Biochemist: We start with a nanobody against TOG array regulator of axonemal microtubules protein 2-like isoform X2, from passerine birds.

The target, possibly a single domain, is: MGLQAAPWRGALPGAAALMADPLLTVTSQTASGAKRREEPLRGNWQKDTATCDPQQALLKALSLLGSDDWELKEKALSSIAQLAGSHSEVLLCRLREICLAVTSEVTNLRSKVSYSAIVTLGELFAALKKDMDSVVDEVARVLLQMVWNSPEFLEKAANQTLGIMVENVTPARALAALMDRGAK

The starting binder is: QVQLQESGGGLVQAGGSLRLSCAASGHTSSIEYTGWFRQAPGKEREFVGAIVVDFGYTSYADSVKDRFTISRDNAKNTVYLEMNNLKPEDTAVYYCAASLNVLIDPPRPGEYDYWGQGTQVTVSS

Folding the sequences together gives this model.
Amino acid sequence: MGLQAAPWRGALPGAAALMADPLLTVTSQTASGAKRREEPLRGNWQKDTATCDPQQALLKALSLLGSDDWELKEKALSSIAQLAGSHSEVLLCRLREICLAVTSEVTNLRSKVSYSAIVTLGELFAALKKDMDSVVDEVARVLLQMVWNSPEFLEKAANQTLGIMVENVTPARALAALMDRGAK
Amino acid sequence: QVQLQESGGGLVQAGGSLRLSCAASGHTSSIEYTGWFRQAPGKEREFVGAIVVDFGYTSYADSVKDRFTISRDNAKNTVYLEMNNLKPEDTAVYYCAASLNVLIDPPRPGEYDYWGQGTQVTVSS
């Protein structure tokens, strides 16, 4: 793991992006700002109650991801991540399409969208594991670009998601994807 | 459109401190970065530091990184430059600038979309 990505030019390492991204719980919980549960993405909100139609939620998320509005893209990415955690089965039919659409947002010029896309890919790898094997090559290529060409906070997110990929997909596929990426 | 207004400049003795503010108005949710630049008489405008507004990641020029701190208050759409241990060579007009895109390092003035009017900082010996 190359932790010492060349940051933006010897800039300070920055102590930290305390980036607990609340967008992963964004499905418009209009909670009045009270400290609800501290764990936004445990999937537990699904355990105790019937959910909305997950297939319809997926279709809406894919539509929003096509928007030019970065805020709608961010909401779409959060919804896909929630579906991966709670209803991963609805993703299987269109998994490649979903993963490629999310991957295309990793290079979004708005850092909130790019960050959310990187984190969402990690959640997809964690939830769907070896079903993700068919997209490992493309996802790894894009995440490695971010490791080499991005500000430190995105580089760290990309490295973390690559680690999740390695832990969850077929090992030979992960190895091939990482070794092959010396080429452009 | 985004408008930026600096404040907090003034005269200070060497070794002293100042805090500059950059208040943003308009479509502030579109701002990705806020940067600070300065221009001394007879010199080109130079990068001081920047902050990624949504994430708080900061970057500084080497000449100031141990003395200057950039912070933000997103509820007020304001970015701050706290300058400590000021030296006469810090005398300049200080500008804030905003960009809608992720910046590569080092940032150049042409990569910022919006600029404030500037505030004078004068450090006397």
């Amino acid at each position: 793991m190359g932790l010492q990505a060349a940051p933006w030019r010897g800039a300070l390492p920055g102590a930290a992006a305390l980036m607990a991204d609340p967008l992963l719980t964004v499905t418009s919980q209009t909670a009045s700002g009270a400290k609800r549960r501290e764990e936004p993405l445990r999937g537990n909100w699904q355990k105790d109650t019937a959910t909305c139609d997950p297939q319809q939620a997926l279709l809406k998320a894919l539509s929003l991801l096509g928007s030019d509005d970065w805020e709608l893209k961010e909401k779409a990415l959060s919804s896909i991540a929630q579906l991966a955690g709670s209803h991963s089965e609805v993703l299987l039919c269109r998994l490649r399409e979903i993963c490629l659409a999310v991957t295309s947002e990793v290079t979004n010029l708005r850092s909130k969208v790019s960050y959310s896309a990187i984190v969402t890919l990690g959640e997809l790898f964690a939830a769907l594991k070896k079903d993700m094997d068919s997209v490992v090559d493309e996802v790894a290529r894009v995440l490695l670009q971010m490791v080499w060409n991005s500000p430190e906070f995105l580089e760290k997110a990309a490295n973390q998601t690559l680690g999740i990929m390695v832990e969850n997909v077929t090992p030979a596929r992960a190895l091939a994807a990482l070794m092959d990426r010396g080429a452009k | 459109q985004v408008q930026l207004q600096e404040s907090g400049g003034g005269l200070v003795q060497a070794g002293g401190s100042l805090r500059l503010s950059c208040a943003a108005s308009g479509h502030t949710s579109s701002i990705e970065y806020t940067g600070w630049f300065r221009q001394a008489p007879g010199k080109e405008r130079e990068f001081v530091g920047a902050i990624v507004v949504d994430f708080g990641y900061t970057s500084y020029a080497d000449s100031v990184k141990d003395r200057f701190t950039i912070s933000r208050d997103n509820a007020k759409n304001t970015v701050y430059l706290e300058m400590n241990n000021l030296k006469p060579e810090d005398t300049a007009v200080y500008y804030c600038a905003a960009s809608l895109n992720v910046l590569i390092d080092p940032p150049r003035p042409g990569e910022y979309d919006y600029w404030g009017q500037g505030t004078q900082v004068t450090v006397s010996s």

How does it sit?

Structural biologist: Every structure and outcome here is computed, with no experiment behind it. Numbering is sequential along each chain, not by an antibody scheme.

In the binder's CDR1, Ser29 and Ser30 hydrogen-bond through their backbones to target Arg110. Glu32 forms a salt bridge with that arginine and hydrogen-bonds to target Ser111, while Tyr33 rests against target Trp8. In CDR2, Asp54 also pairs with Arg110, and Val52, Phe55 and Tyr57 gather around target Phe153. In CDR3, Asn101 and Val102 lie against target Leu109.

Biochemist: What's the verdict on p.Phe55Met with p.Asn101Ile?

Structural biologist: Unfavourable, with weaker predicted binding. Binder Phe55 lies against target Ser111, Lys112, Tyr115 and Phe153, and Asn101 against target Leu109. With a flexible chain replacing the ring and a hydrocarbon replacing the amide, no reliable pose emerges. This design cannot separate the two effects.

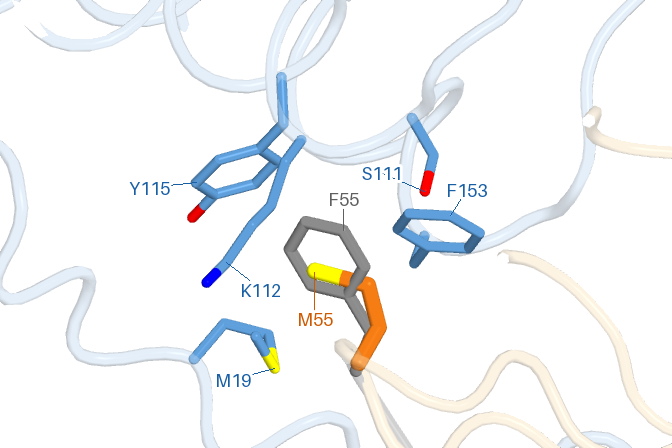
The p.Phe55Met mutation overlaid on the earlier pose, with the old side chain gray, the new orange, and target residues including Tyr115 and Phe153 blue. Throughout, dashed lines are the polar contacts of just the one model drawn; the discussion ignores those that don't recur across predictions.

Biochemist: Give me a call on p.Ser59Asn with p.Asp105Gly: keep, cut, or indifferent?

Structural biologist: Cut; modelled binding worsens. Ser59 in CDR2 only grazes target Ala11, as Asp105 in CDR3 does target Trp8, yet the mutant's placement is uncertain. Glycine might loosen CDR3, but such faint contacts explain little.

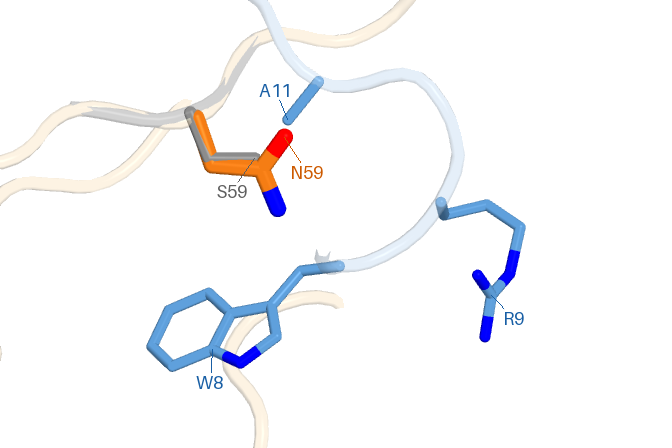
Overlay of p.Ser59Asn near target Trp8, Arg9 and Ala11.

Biochemist: What happens to affinity when p.Val52Pro is introduced?

Structural biologist: Predicted affinity falls. Binder Val52 makes a hydrophobic contact with target Phe153, and the proline version finds no convincing fit. Proline restricts the backbone and removes its amide hydrogen, so it may distort CDR2.

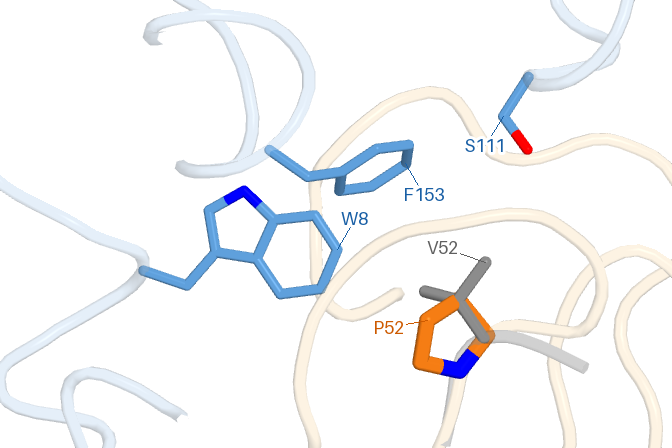
Overlay of p.Val52Pro near target Trp8, Ser111 and Phe153.

Biochemist: If we make p.Glu32Val, do we lose affinity?

Structural biologist: Yes, it is expected to fall. Binder Glu32 pairs with the positive charge of target Arg110 and hydrogen-bonds to Ser111, including its backbone. Valine's side chain can do neither, which probably explains why the binder has no dependable position.

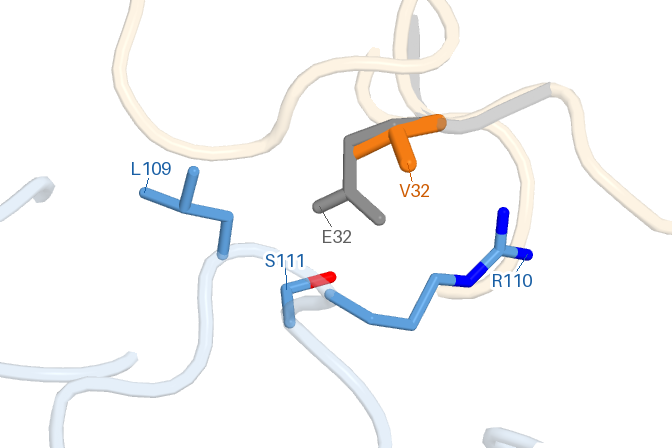
Overlay of p.Glu32Val near target Leu109, Arg110 and Ser111.

Biochemist: Is p.Asp54Tyr bad news for binding?

Structural biologist: Yes, the prediction is bad news. Binder Asp54 forms a salt bridge with target Arg110 and leans on Lys112, a positive neighbourhood suited to a small acid. Tyrosine leaves the pose unresolved, plausibly because it is bulky and neutral.

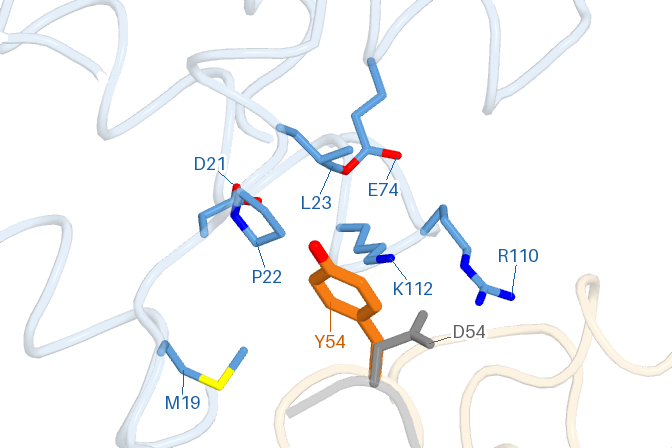
Overlay of p.Asp54Tyr near target residues including Arg110 and Lys112.

Biochemist: Would p.Phe55Trp be a step backward?

Structural biologist: Yes, computed binding worsens. The binder's phenylalanine nestles against target Ser111, Lys112, Tyr115 and Phe153, whereas tryptophan yields no trustworthy arrangement. Being aromatic seems insufficient here; the ring's size and shape probably matter too.

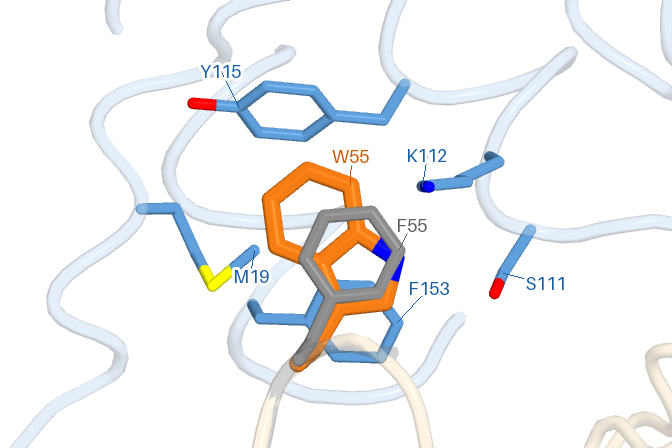
Overlay of p.Phe55Trp near target Ser111, Lys112, Tyr115 and Phe153.

Biochemist: What's the verdict on p.Tyr33Leu?

Structural biologist: Unfavourable, with weaker binding predicted. Binder Tyr33 meets target Trp8, and with leucine the complex becomes uncertain. Leucine is hydrophobic but lacks a broad, flat face, which this position may need.

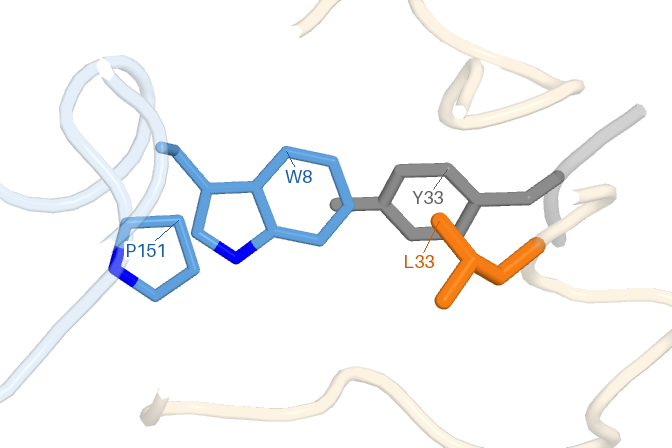
Close-up of p.Tyr33Leu with target Trp8 and Pro151.

Biochemist: Keep, cut, or indifferent on p.Phe55Met alone?

Structural biologist: Cut; predicted binding worsens. Removing the ring beside target Tyr115 and Phe153 is enough to unsettle the pose, even with binder Asn101 intact. Since both flexible methionine and larger tryptophan fare worse, I infer a close shape match for phenylalanine.

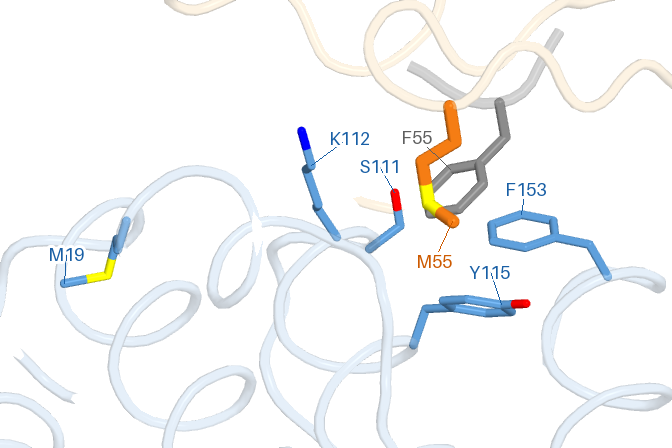
Close-up of p.Phe55Met with target Ser111, Lys112, Tyr115 and Phe153.

Biochemist: What happens to affinity with p.Tyr57His and p.Asp105Ile?

Structural biologist: Modelled affinity falls. Binder Tyr57 covers target Glu152 and Phe153, while Asp105 only brushes target Trp8. The mutant cannot be placed reliably. Histidine's smaller, more polar ring may cover that surface poorly, but either mutation could be responsible.

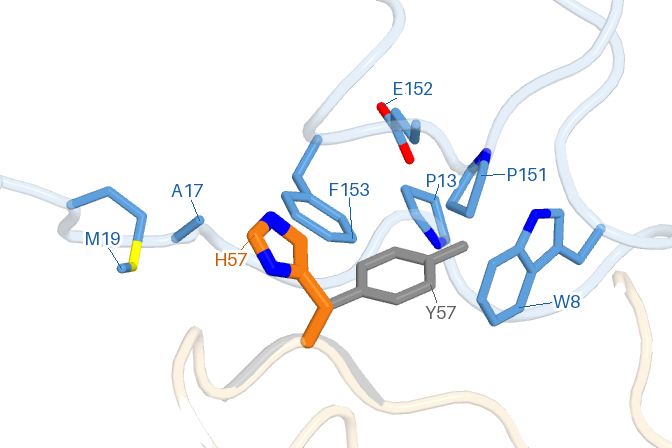
Overlay of p.Tyr57His near target Pro151, Glu152 and Phe153.

Biochemist: If we make p.Ser29Trp and p.Asp105Glu, do we lose affinity?

Structural biologist: Yes, predicted affinity drops. Binder Ser29 holds target Arg110 through its backbone, and Asp105 is marginal, near target Trp8. No clear pose remains. Tryptophan might crowd CDR1, though I cannot rule out the longer acid.

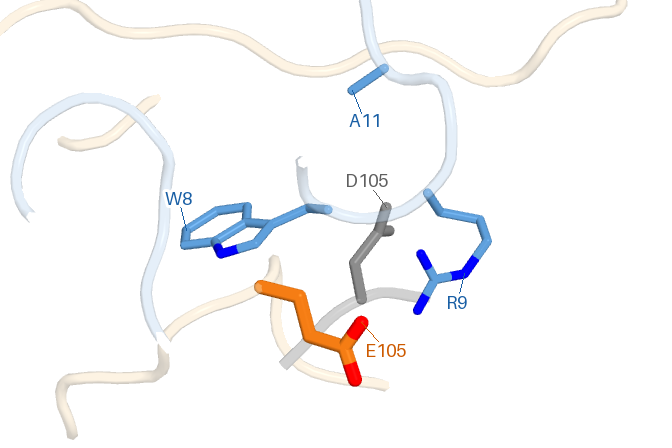
Overlay of p.Asp105Glu near target Trp8, Arg9 and Ala11.

Biochemist: Is p.Leu100Val bad news?

Structural biologist: Yes, for computed binding. Leu100 in CDR3 hardly reaches target Leu109, yet the shorter, beta-branched valine leaves the docking in doubt. The contacts don't explain this.

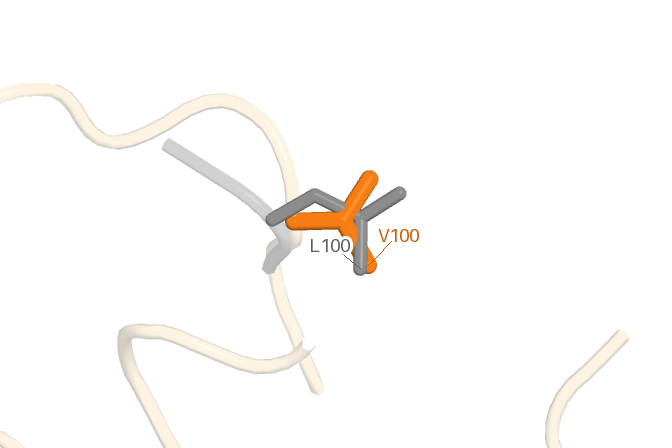
Overlay of p.Leu100Val, with no target residue close enough to draw.

Biochemist: Would p.Ile31Leu be a step backward?

Structural biologist: Yes, binding is predicted to worsen. Ile31 in CDR1 just skims target Arg110, and its isomer gives no settled pose. Moving the branch point might disturb the loop that presents binder Glu32.

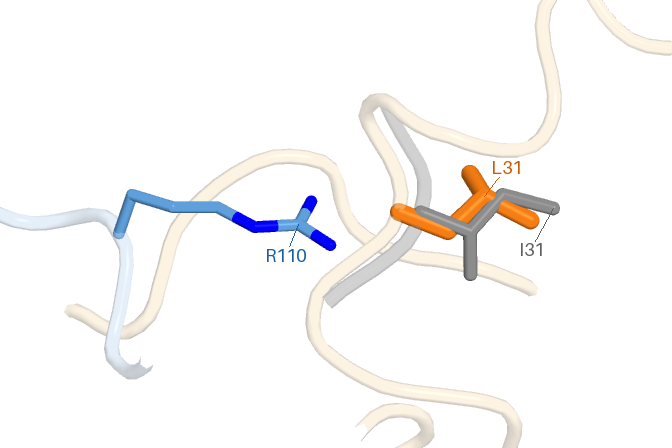
Overlay of p.Ile31Leu near target Arg110.

Biochemist: What's the verdict on p.Tyr33Leu with p.Leu103Ile?

Structural biologist: Unfavourable, with weaker modelled binding. Binder Tyr33 rests on target Trp8, which Leu103 in CDR3 touches only lightly, and the mutant has no reliable placement. Since p.Tyr33Leu already hurts alone, we learn only that p.Leu103Ile fails to rescue it. The working design is still the starting sequence.

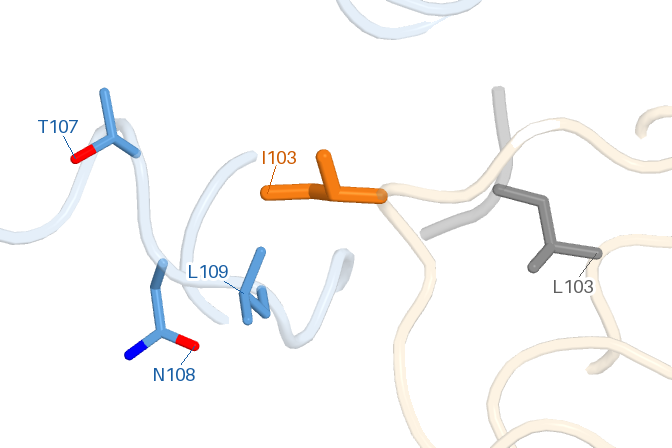
Overlay of p.Leu103Ile near target Thr107, Asn108 and Leu109.

Biochemist: Give me a call on p.Pro107Arg: keep, cut, or indifferent?

Structural biologist: Keep; predicted binding improves, and this becomes the working design. Neither proline nor arginine at this CDR3 position has a lasting target contact. The pose shifts, and binder Tyr57 loses touch with target Glu152. Releasing proline's constraint may let the loop settle differently, but the contacts don't account for the gain.

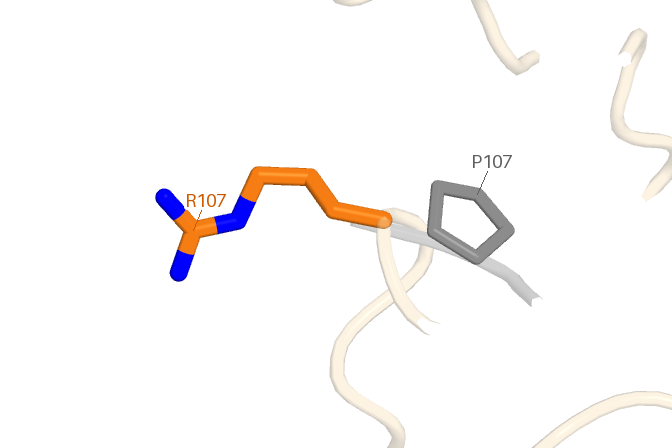
Close-up of p.Pro107Arg, with no target residue close enough to draw.

Biochemist: What happens to affinity when we add p.Ser59Glu?

Structural biologist: Computed affinity rises, so the mutation joins the working design. Binder position 59 has no persistent target contact immediately before or after the change. The binder shifts, however, and its Tyr57 gains target Pro151 and regains Glu152. That suggests an indirect benefit through CDR2 packing.

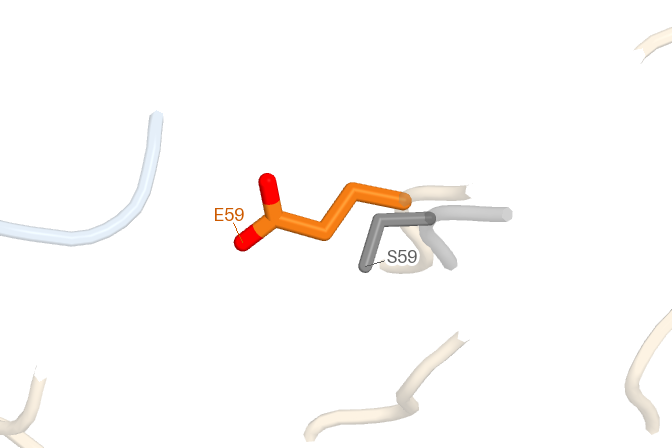
Close-up of p.Ser59Glu, with no target residue close enough to draw.

Biochemist: If we add p.Tyr33Trp and p.Val53Leu, do we lose affinity?

Structural biologist: No, we gain a great deal in the prediction, and both enter the working design. Binder Tyr33 by now rests on target Pro151, and tryptophan keeps that partner as the pose moves. Position 53 in CDR2 makes no steady contact as either valine or leucine. Aromatic faces pack well against proline, so the broader ring may help, but neither mutation is tested alone.

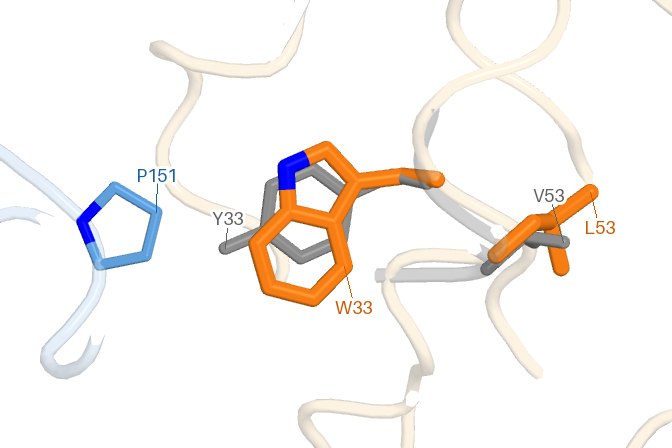
Close-up of p.Tyr33Trp and p.Val53Leu with target Pro151.

Biochemist: Is p.Ser29Thr bad news for binding?

Structural biologist: Neither good nor bad: predicted binding is about the same, and the working design keeps serine. Both residues hydrogen-bond to target Arg110 through the binder's backbone, which probably explains why an extra methyl group matters little.

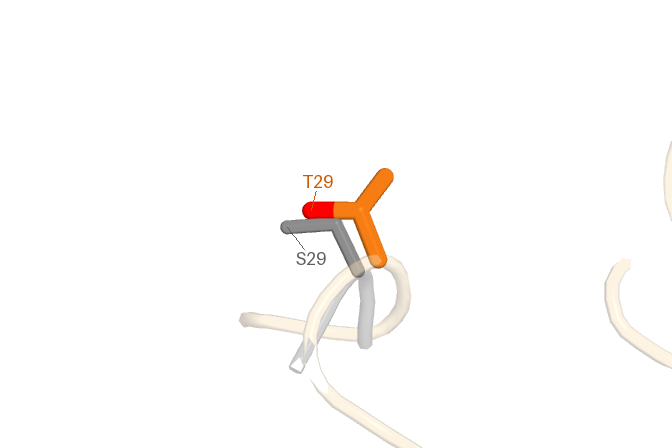
Close-up of p.Ser29Thr, with no target residue drawn.

Biochemist: Which design is best overall?

Structural biologist: The one carrying p.Tyr33Trp, p.Val53Leu, p.Ser59Glu and p.Pro107Arg. Its interface is modelled with confidence, and its predicted binding is far better than at the start.

Its sequence is: QVQLQESGGGLVQAGGSLRLSCAASGHTSSIEWTGWFRQAPGKEREFVGAIVLDFGYTEYADSVKDRFTISRDNAKNTVYLEMNNLKPEDTAVYYCAASLNVLIDPRRPGEYDYWGQGTQVTVSS

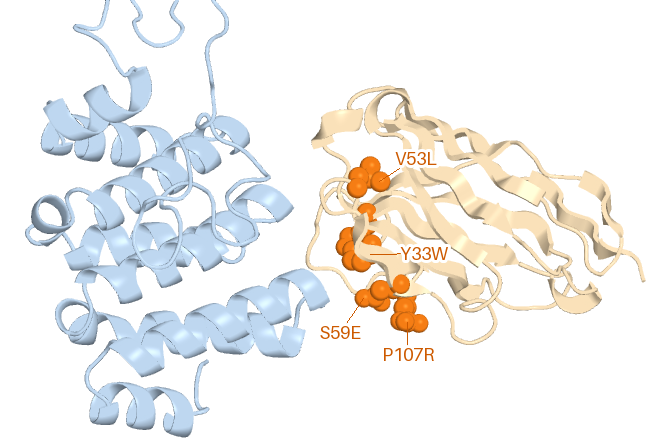
The whole final complex, with the target pale blue, the binder pale orange, and side chains that differ from the start as orange spheres.

Biochemist: So what does this target want from a binder?

Structural biologist: The predictions favour acids at binder positions 32 and 54 to meet target Arg110, with a small residue at 29 offering its backbone. Around target Phe153, they favour the binder's compact Val52 and the ring of Phe55, accompanied by Tyr57. An aromatic at binder position 33 suits target Pro151, with the best result coming from Trp33 alongside Leu53.

In CDR3, Asn101 lies on target Leu109, while Val102 pairs backbones with that leucine and also packs against target Ser111, Phe153 and Leu154. Binder Leu103 meets target Thr107 and Met146. Hydrophobic side chains look suitable at 102 and 103, though no single mutation tests that. Binder Glu59 and Arg107 are favoured too, apparently indirectly.

The predictions argue against removing the acids at 32 and 54, putting proline at 52 or leucine at 33, and replacing Phe55 with methionine or tryptophan. They also counsel care at binder Ile31 and Leu100, where even conservative mutations weaken modelled binding despite scant contact with the target.